Tuning a minibinder against a GntR C-terminal domain-containing protein

The target is a GntR C-terminal domain-containing protein from Pseudonocardiaceae.

Target sequence: MSLEEAIEITEVRMALEGLCAAKAAERATDDDRRELSEIGVRMRAAVAGGDMFGYSELNKRLHDLVLTISGQATARAVLARLRGQNVRRQFRLAMHPGRPNTSLPQHLEIIEAVGAGGPEAAEAAMRKHLRSVVEALPEVEKSRPRRFDAL

Starting binder: QSDKDDEKYRKKLRKKLEKLLKKVERKLEKNPDSDEIAALYDMLMYAYDHIDTMSVSTLKTFINYMLSFVKEYGFDSDIISDVKSLLRDN

Predicted complex (target, then binder):
Amino acid sequence: MSLEEAIEITEVRMALEGLCAAKAAERATDDDRRELSEIGVRMRAAVAGGDMFGYSELNKRLHDLVLTISGQATARAVLARLRGQNVRRQFRLAMHPGRPNTSLPQHLEIIEAVGAGGPEAAEAAMRKHLRSVVEALPEVEKSRPRRFDAL
Amino acid sequence: QSDKDDEKYRKKLRKKLEKLLKKVERKLEKNPDSDEIAALYDMLMYAYDHIDTMSVSTLKTFINYMLSFVKEYGFDSDIISDVKSLLRDN
Repeated sequence: MSLEEAIEITEVRMALEGLCAAKAAERATDDDRRELSEIGVRMRAAVAGGDMFGYSELNKRLHDLVLTISGQATARAVLARLRGQNVRRQFRLAMHPGRPNTSLPQHLEIIEAVGAGGPEAAEAAMRKHLRSVVEALPEVEKSRPRRFDAL
Repeated sequence: QSDKDDEKYRKKLRKKLEKLLKKVERKLEKNPDSDEIAALYDMLMYAYDHIDTMSVSTLKTFINYMLSFVKEYGFDSDIISDVKSLLRDN
């Protein structure tokens, strides 16, 4: 998959996950808000402790939870088809130096906006976060994985 | 004592990673457009490159992350078993 295709996929994610964040803000229960808050606490701890893999897992949990709360089954189905097409770049981005420090405040903003029941703020926070992902993809592309057998 | 156990684990893990990397590389050559296989390759390479700089606890956390990944993306039972074996001391 080319860099241009990865950017296009992420721009589709911006539109659909933004919608899902807005709907999640309208639909979140008290249990949902507690679960989101717990994810936020754990994300702060993971970044503070240098736990990149734990942070990456919590990132996935956060995005999945927002989609679940949103009730947007069609958007979820589309996003599921796109997910497998970009996992390599997402892993490399997650392991990129400094990325957790950059993305943590973005994730906390999404949690806050959904928890507060603000659909417009939640959509804007999700889109801002995914725009940051789009902006980071070219930097990840410059990093070439070495081939095991070429050693 | 525990340092000795860790180095024994790292030594065995390195050999297992070398074998699995070769297997996954061949699968990637057969499926060059598979983003899932390419991602697994990168994860295995990351573990291999950092085997002496990550704690054993961190390595095992990462291997569990990889195990979750291969289960989620529908890798065959052969690959799932191979990734799971990276957690074992033998």

All structures here, and all verdicts on whether binding rises, falls or holds, are computed rather than measured.

1. Q: Would the E36->P variant bind better or worse than the starting binder? A: Better, by prediction. Early in binder helix 2, E36 only grazes target G84 and V87, whereas proline rests against V87. A compact nonpolar ring probably suits that valine better than a charged side chain does. This variant becomes the template, the running best on which further mutations are made.

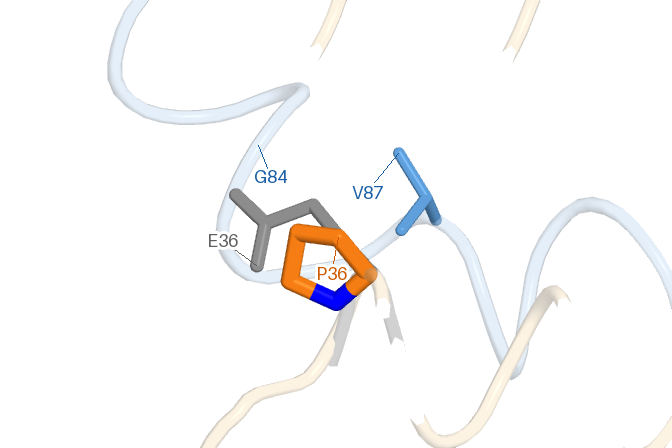
E36->P beside target G84 and V87, with the old side chain gray, the new one orange and target residues blue. Only one of the repeated predictions is pictured each time, with dashes for its possible hydrogen bonds; the text follows the consensus of the predictions, so the two can differ.

2. Q: Does the A38->L variant bind more tightly than the template? A: No; predicted binding is weaker. In helix 2, leucine keeps alanine's contact with target R88 and also reaches P145, while binder E25 gains a hydrogen bond to the target F148 backbone. These added contacts do not explain the decline, though the site may prefer a small residue. The template stays.

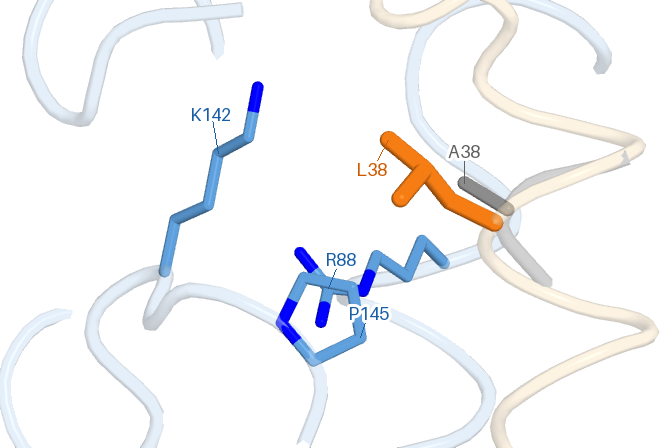
A38->L with target R88, K142 and P145.

3. Q: Should D42->W/M45->I go into affinity maturation? A: No; it is predicted to undermine binding severely. In the template's helix 2, D42 forms a salt bridge with target R88 and touches F91, while M45 lies against target F148. The variant cannot be placed reliably on the target. Tryptophan cannot make that salt bridge, a plausible cost, but isoleucine may contribute too.

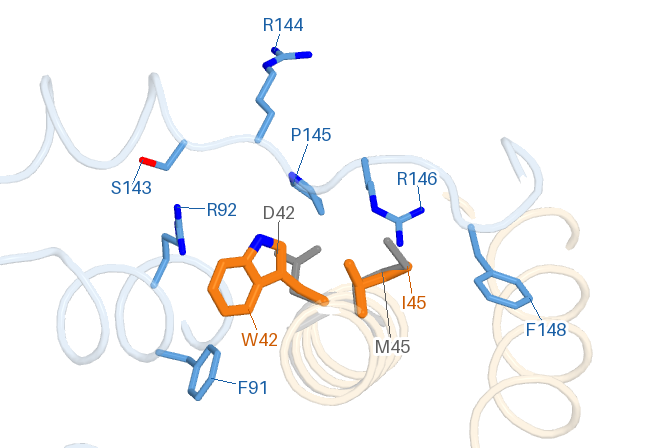
D42->W/M45->I with target F91, R92, R146, F148 and neighbors.

4. Q: Would A39->K/Y41->I/T58->L bind better or worse than the template? A: Far worse in the prediction, so it is dropped. In helix 2, A39 sits against target V87 and R88, and Y41 contacts R147 and F148, hydrogen-bonding to the latter's backbone. T58 in helix 3 touches target F53. No dependable bound structure emerges. Lysine may crowd and repel R88, and isoleucine lacks tyrosine's hydroxyl, but the effects cannot be separated.

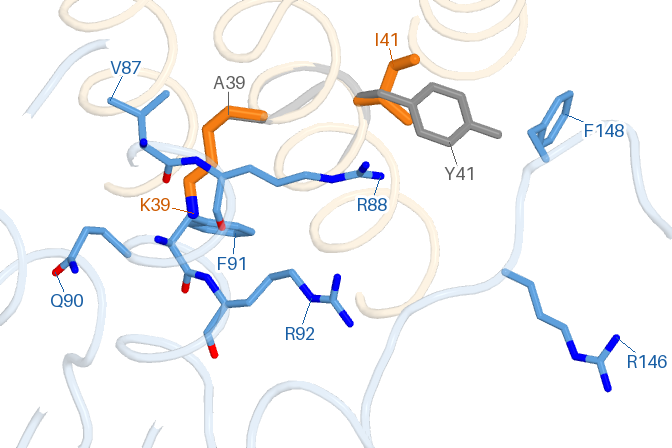
A39->K/Y41->I, laid onto the template's pose, with target V87, R88, F91, F148 and neighbors.

5. Q: Does L21->I/M43->E bind more tightly than the template? A: No; computed binding is much weaker, and the template stands. L21 in helix 1 meets target F148, and M43 in helix 2 meets target F91. The variant's position on the target is uncertain. Putting a charge against a phenylalanine looks costlier than exchanging leucine for isoleucine, although neither is tested alone.

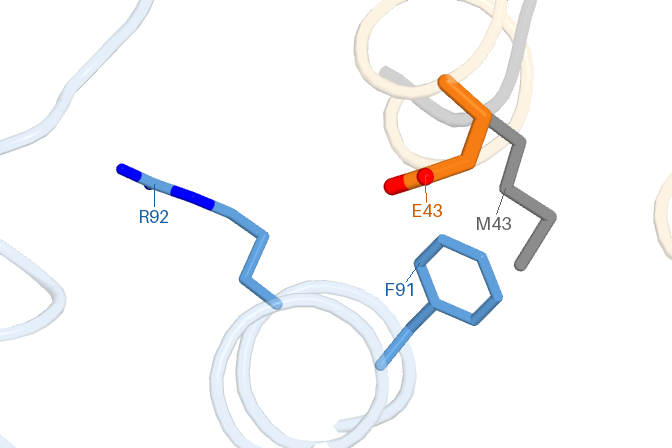
M43->E with target F91 and R92.

6. Q: Should S68->N/Y73->F be carried forward? A: Yes; it is predicted to boost binding and becomes the template. Both positions lie in helix 3. S68 has no lasting target contact, while asparagine brushes target E57. Phenylalanine keeps tyrosine's contacts with target G84 and V87 and adds R83. Binder Y65 gains target F91, and binder E72 loses its salt bridge to K60. A purely nonpolar ring may fit this patch better, but the gain belongs to the pair.

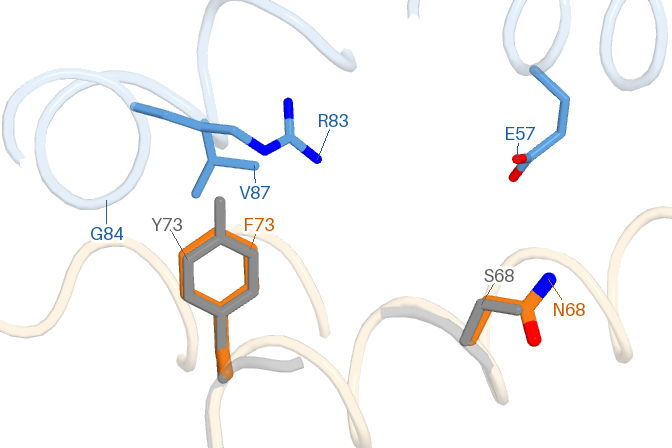
S68->N/Y73->F with target E57, R83, G84 and V87.

7. Q: Would K8->R/T58->N/F62->A bind better or worse than the template? A: Better, as modelled, making it the new template. Position 8 in helix 1 stays clear of the target. In helix 3, position 58 switches from target F53 to D51, and alanine at 62 keeps F53 but gives up F91. Binder Y65 shifts from F91 to F53, and binder Y46 also loses F91. Removing a bulky ring may let helix 3 settle differently, though no single mutation can be credited.

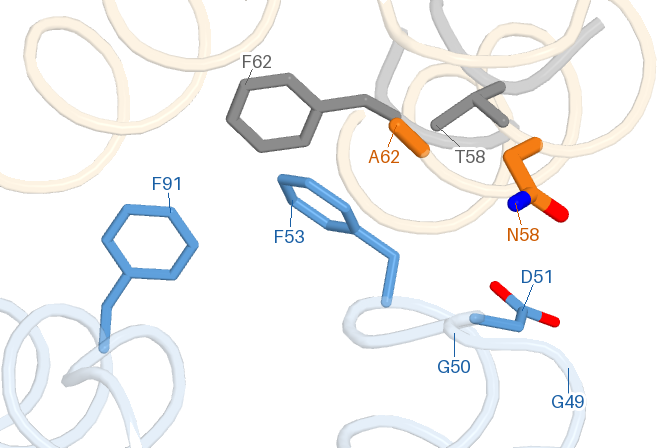
T58->N/F62->A with target G49, G50, D51, F53 and F91.

8. Q: Does L28->A/T61->S bind more tightly than the template? A: Yes, it is predicted to, and it takes over as the template. Neither residue at 28, in helix 1, steadily touches the target. In helix 3, T61 leans on target D51 and F53, whereas serine hydrogen-bonds to D51 and the G54 backbone. Binder N58 also gains a hydrogen bond to the target G50 backbone. These polar links are a likely, but unproven, source of the gain.

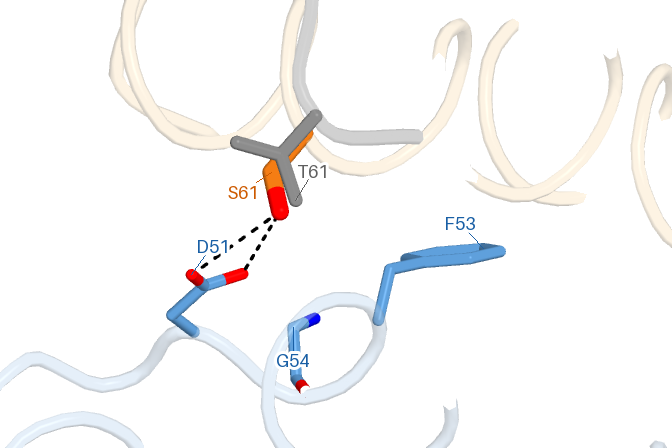
T61->S with target D51, F53 and G54.

9. Q: Should A39->M/D42->Q/F73->Y go into affinity maturation? A: No; predicted binding falls sharply. Methionine at 39 trades target V87 for F91. Glutamine at 42 leaves R88 and F91 for target F148, and tyrosine at 73 retains only V87. Binder D35 picks up a salt bridge with R88, but binder E18, L21 and K22 all lose F148. This suggests that the binder shifts, pulling helix 1 out of contact.

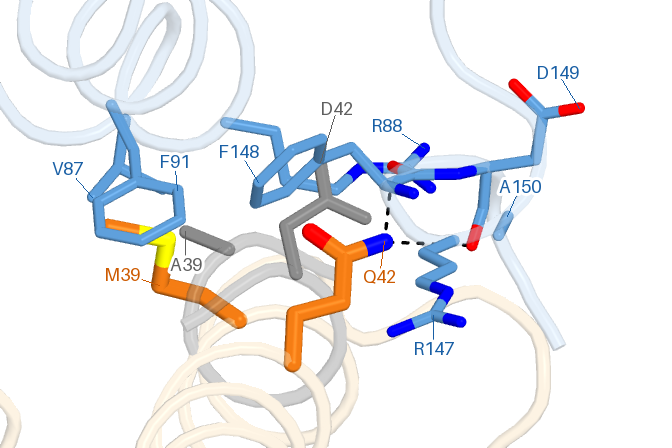
A39->M/D42->Q with target V87, R88, F91, F148 and neighbors.

10. Q: Would F73->Q bind better or worse than the template? A: Worse, by prediction, so F73 stays. The ring covers target R83, G84 and V87, while glutamine merely skims V87. Binder P36 loses V87, binder D35 loses Q85 and N86, and binder E72 approaches the like-charged target E57. As a lone mutation, it gives good reason to think this patch favors a broad nonpolar surface.

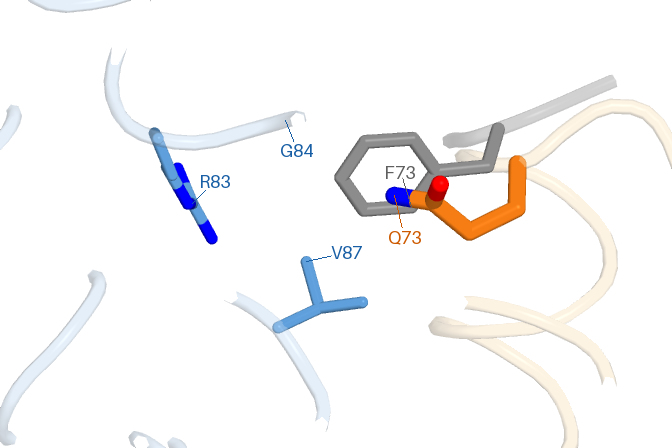
F73->Q with target R83, G84 and V87.

11. Q: Does E18->R/Y46->F/F69->I bind more tightly than the template? A: No; modelled binding is weaker, and it is set aside. Arginine at 18, in helix 1, loses glutamate's contact with target F148. Phenylalanine at 46, in helix 2, preserves tyrosine's contacts with target F53, F91 and M95. In helix 3, F69 rests on target V87, but isoleucine only grazes it and R83, and binder P36 loses V87 too. The thinner packing at F148 and V87 is the likelier cause.

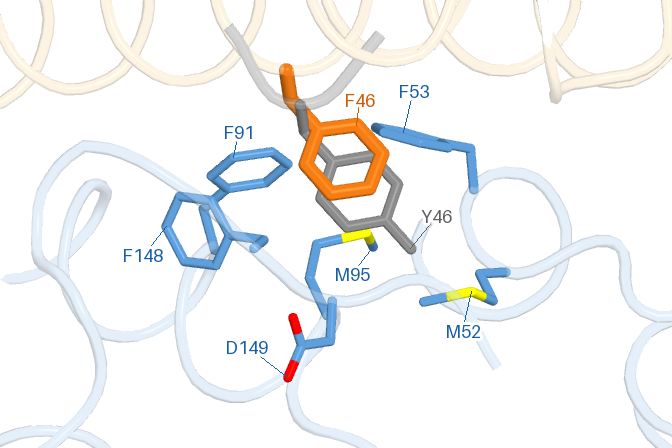
Y46->F with target M52, F53, F91, M95, F148 and D149.

12. Q: Should E18->D/M45->K/A62->E be carried forward? A: No; it is expected to weaken binding. Aspartate at 18 loses target F148, and lysine at 45 abandons F148 for a faint contact with R147. Glutamate at 62 still touches target F53, as alanine does. Binder L21, K22 and Y48 also lose F148, while Y41 gains target L151. The pocket around F148 seems to open, perhaps because lysine replaces methionine's nonpolar surface with a charge near target arginines.

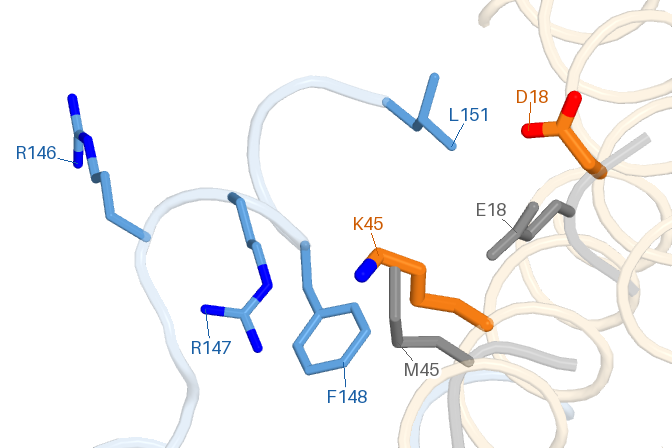
E18->D/M45->K with target R146, R147, F148 and L151.

13. Q: Would A38->S bind better or worse than the template? A: Neither; the prediction is about the same, and A38 is kept. Serine contacts target R88 just as alanine does, and binder E72 gains a contact with R83. Taken with the leucine result, this suggests that size matters more than polarity at 38.

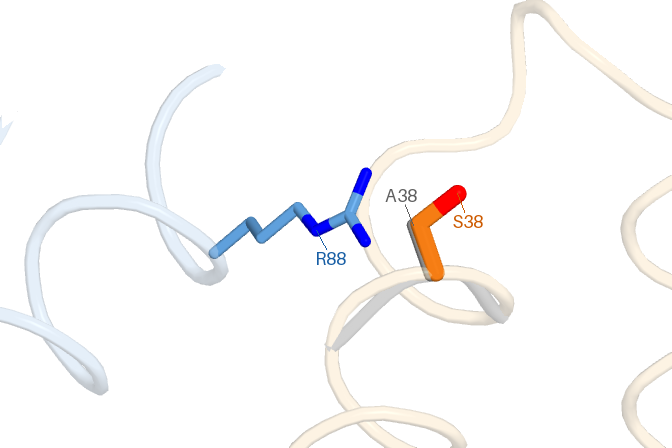
A38->S with target R88.

14. Q: Does K22->W/A39->Q/F73->Q bind more tightly than the template? A: No; predicted binding is far weaker, so the template remains. Tryptophan at 22, in helix 1, loses lysine's contact with target F148, and binder E18 loses it too. Glutamine at 39 keeps target V87 and R88 and adds F91, while glutamine at 73 has no stable target contact. F73->Q is already unfavorable alone, so the other mutations probably deepen the loss. Every variant enlarging A39 fares badly, though always with other changes present.

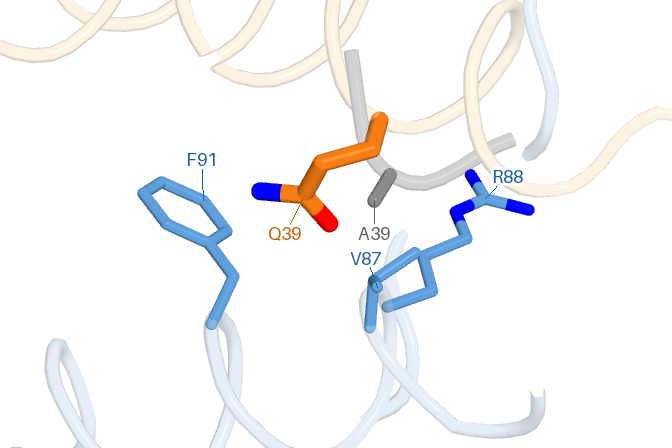
A39->Q with target V87, R88 and F91.

15. Q: Should A28->L/Y46->H go into affinity maturation? A: It is optional; computed binding is essentially unchanged, and the template is retained. Position 28 again makes no lasting target contact. Histidine at 46 holds target F53 and M95 but releases F91, suggesting that a smaller ring can serve here.

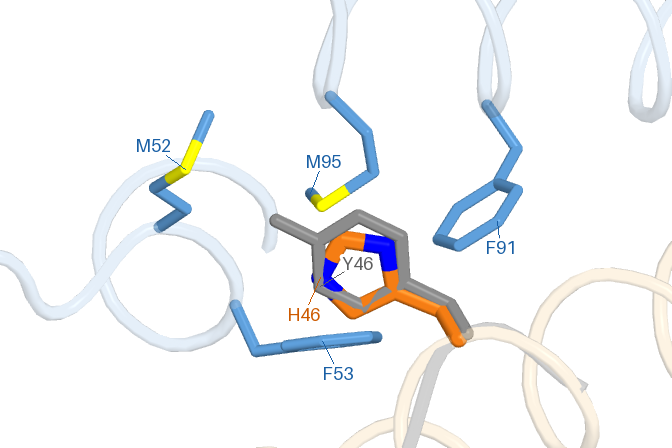
Y46->H with target M52, F53, F91 and M95.

The best design is the template from trial 8, which carries K8->R/L28->A/E36->P/T58->N/T61->S/F62->A/S68->N/Y73->F. It is predicted to bind far better than the starting binder, with a confidently modelled interface.

Final binder: QSDKDDERYRKKLRKKLEKLLKKVERKAEKNPDSDPIAALYDMLMYAYDHIDTMSVSNLKSAINYMLNFVKEFGFDSDIISDVKSLLRDN

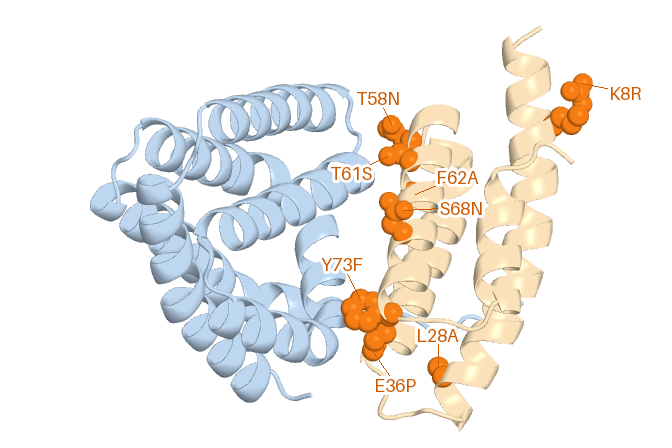
The final complex, with the target pale blue, the binder pale orange and the side chains that differ from the start as orange spheres.

The predictions favor a binder that encloses target F148 with E18, L21, K22, Y41, M45 and Y48, and covers target V87 with nonpolar P36, F69 and F73. Beside target R88, they favor small binder residues at 38 and probably 39, with an aspartate at 42 for the salt bridge. Binder D35 hydrogen-bonds to the nearby target backbone, and binder D49 pairs with target R146. Target F53, F91 and M95 are met by nonpolar M43, small A62 and rings at 46 and 65, while polar N58 and S61 suit the target's G50, D51 and G54.

The predictions disfavor leucine at binder position 38 and glutamine at 73. With less certainty, because these mutations come in groups, they also argue against enlarging A39, replacing D42, putting charges at 43 or 45, and loosening the hold on target F148.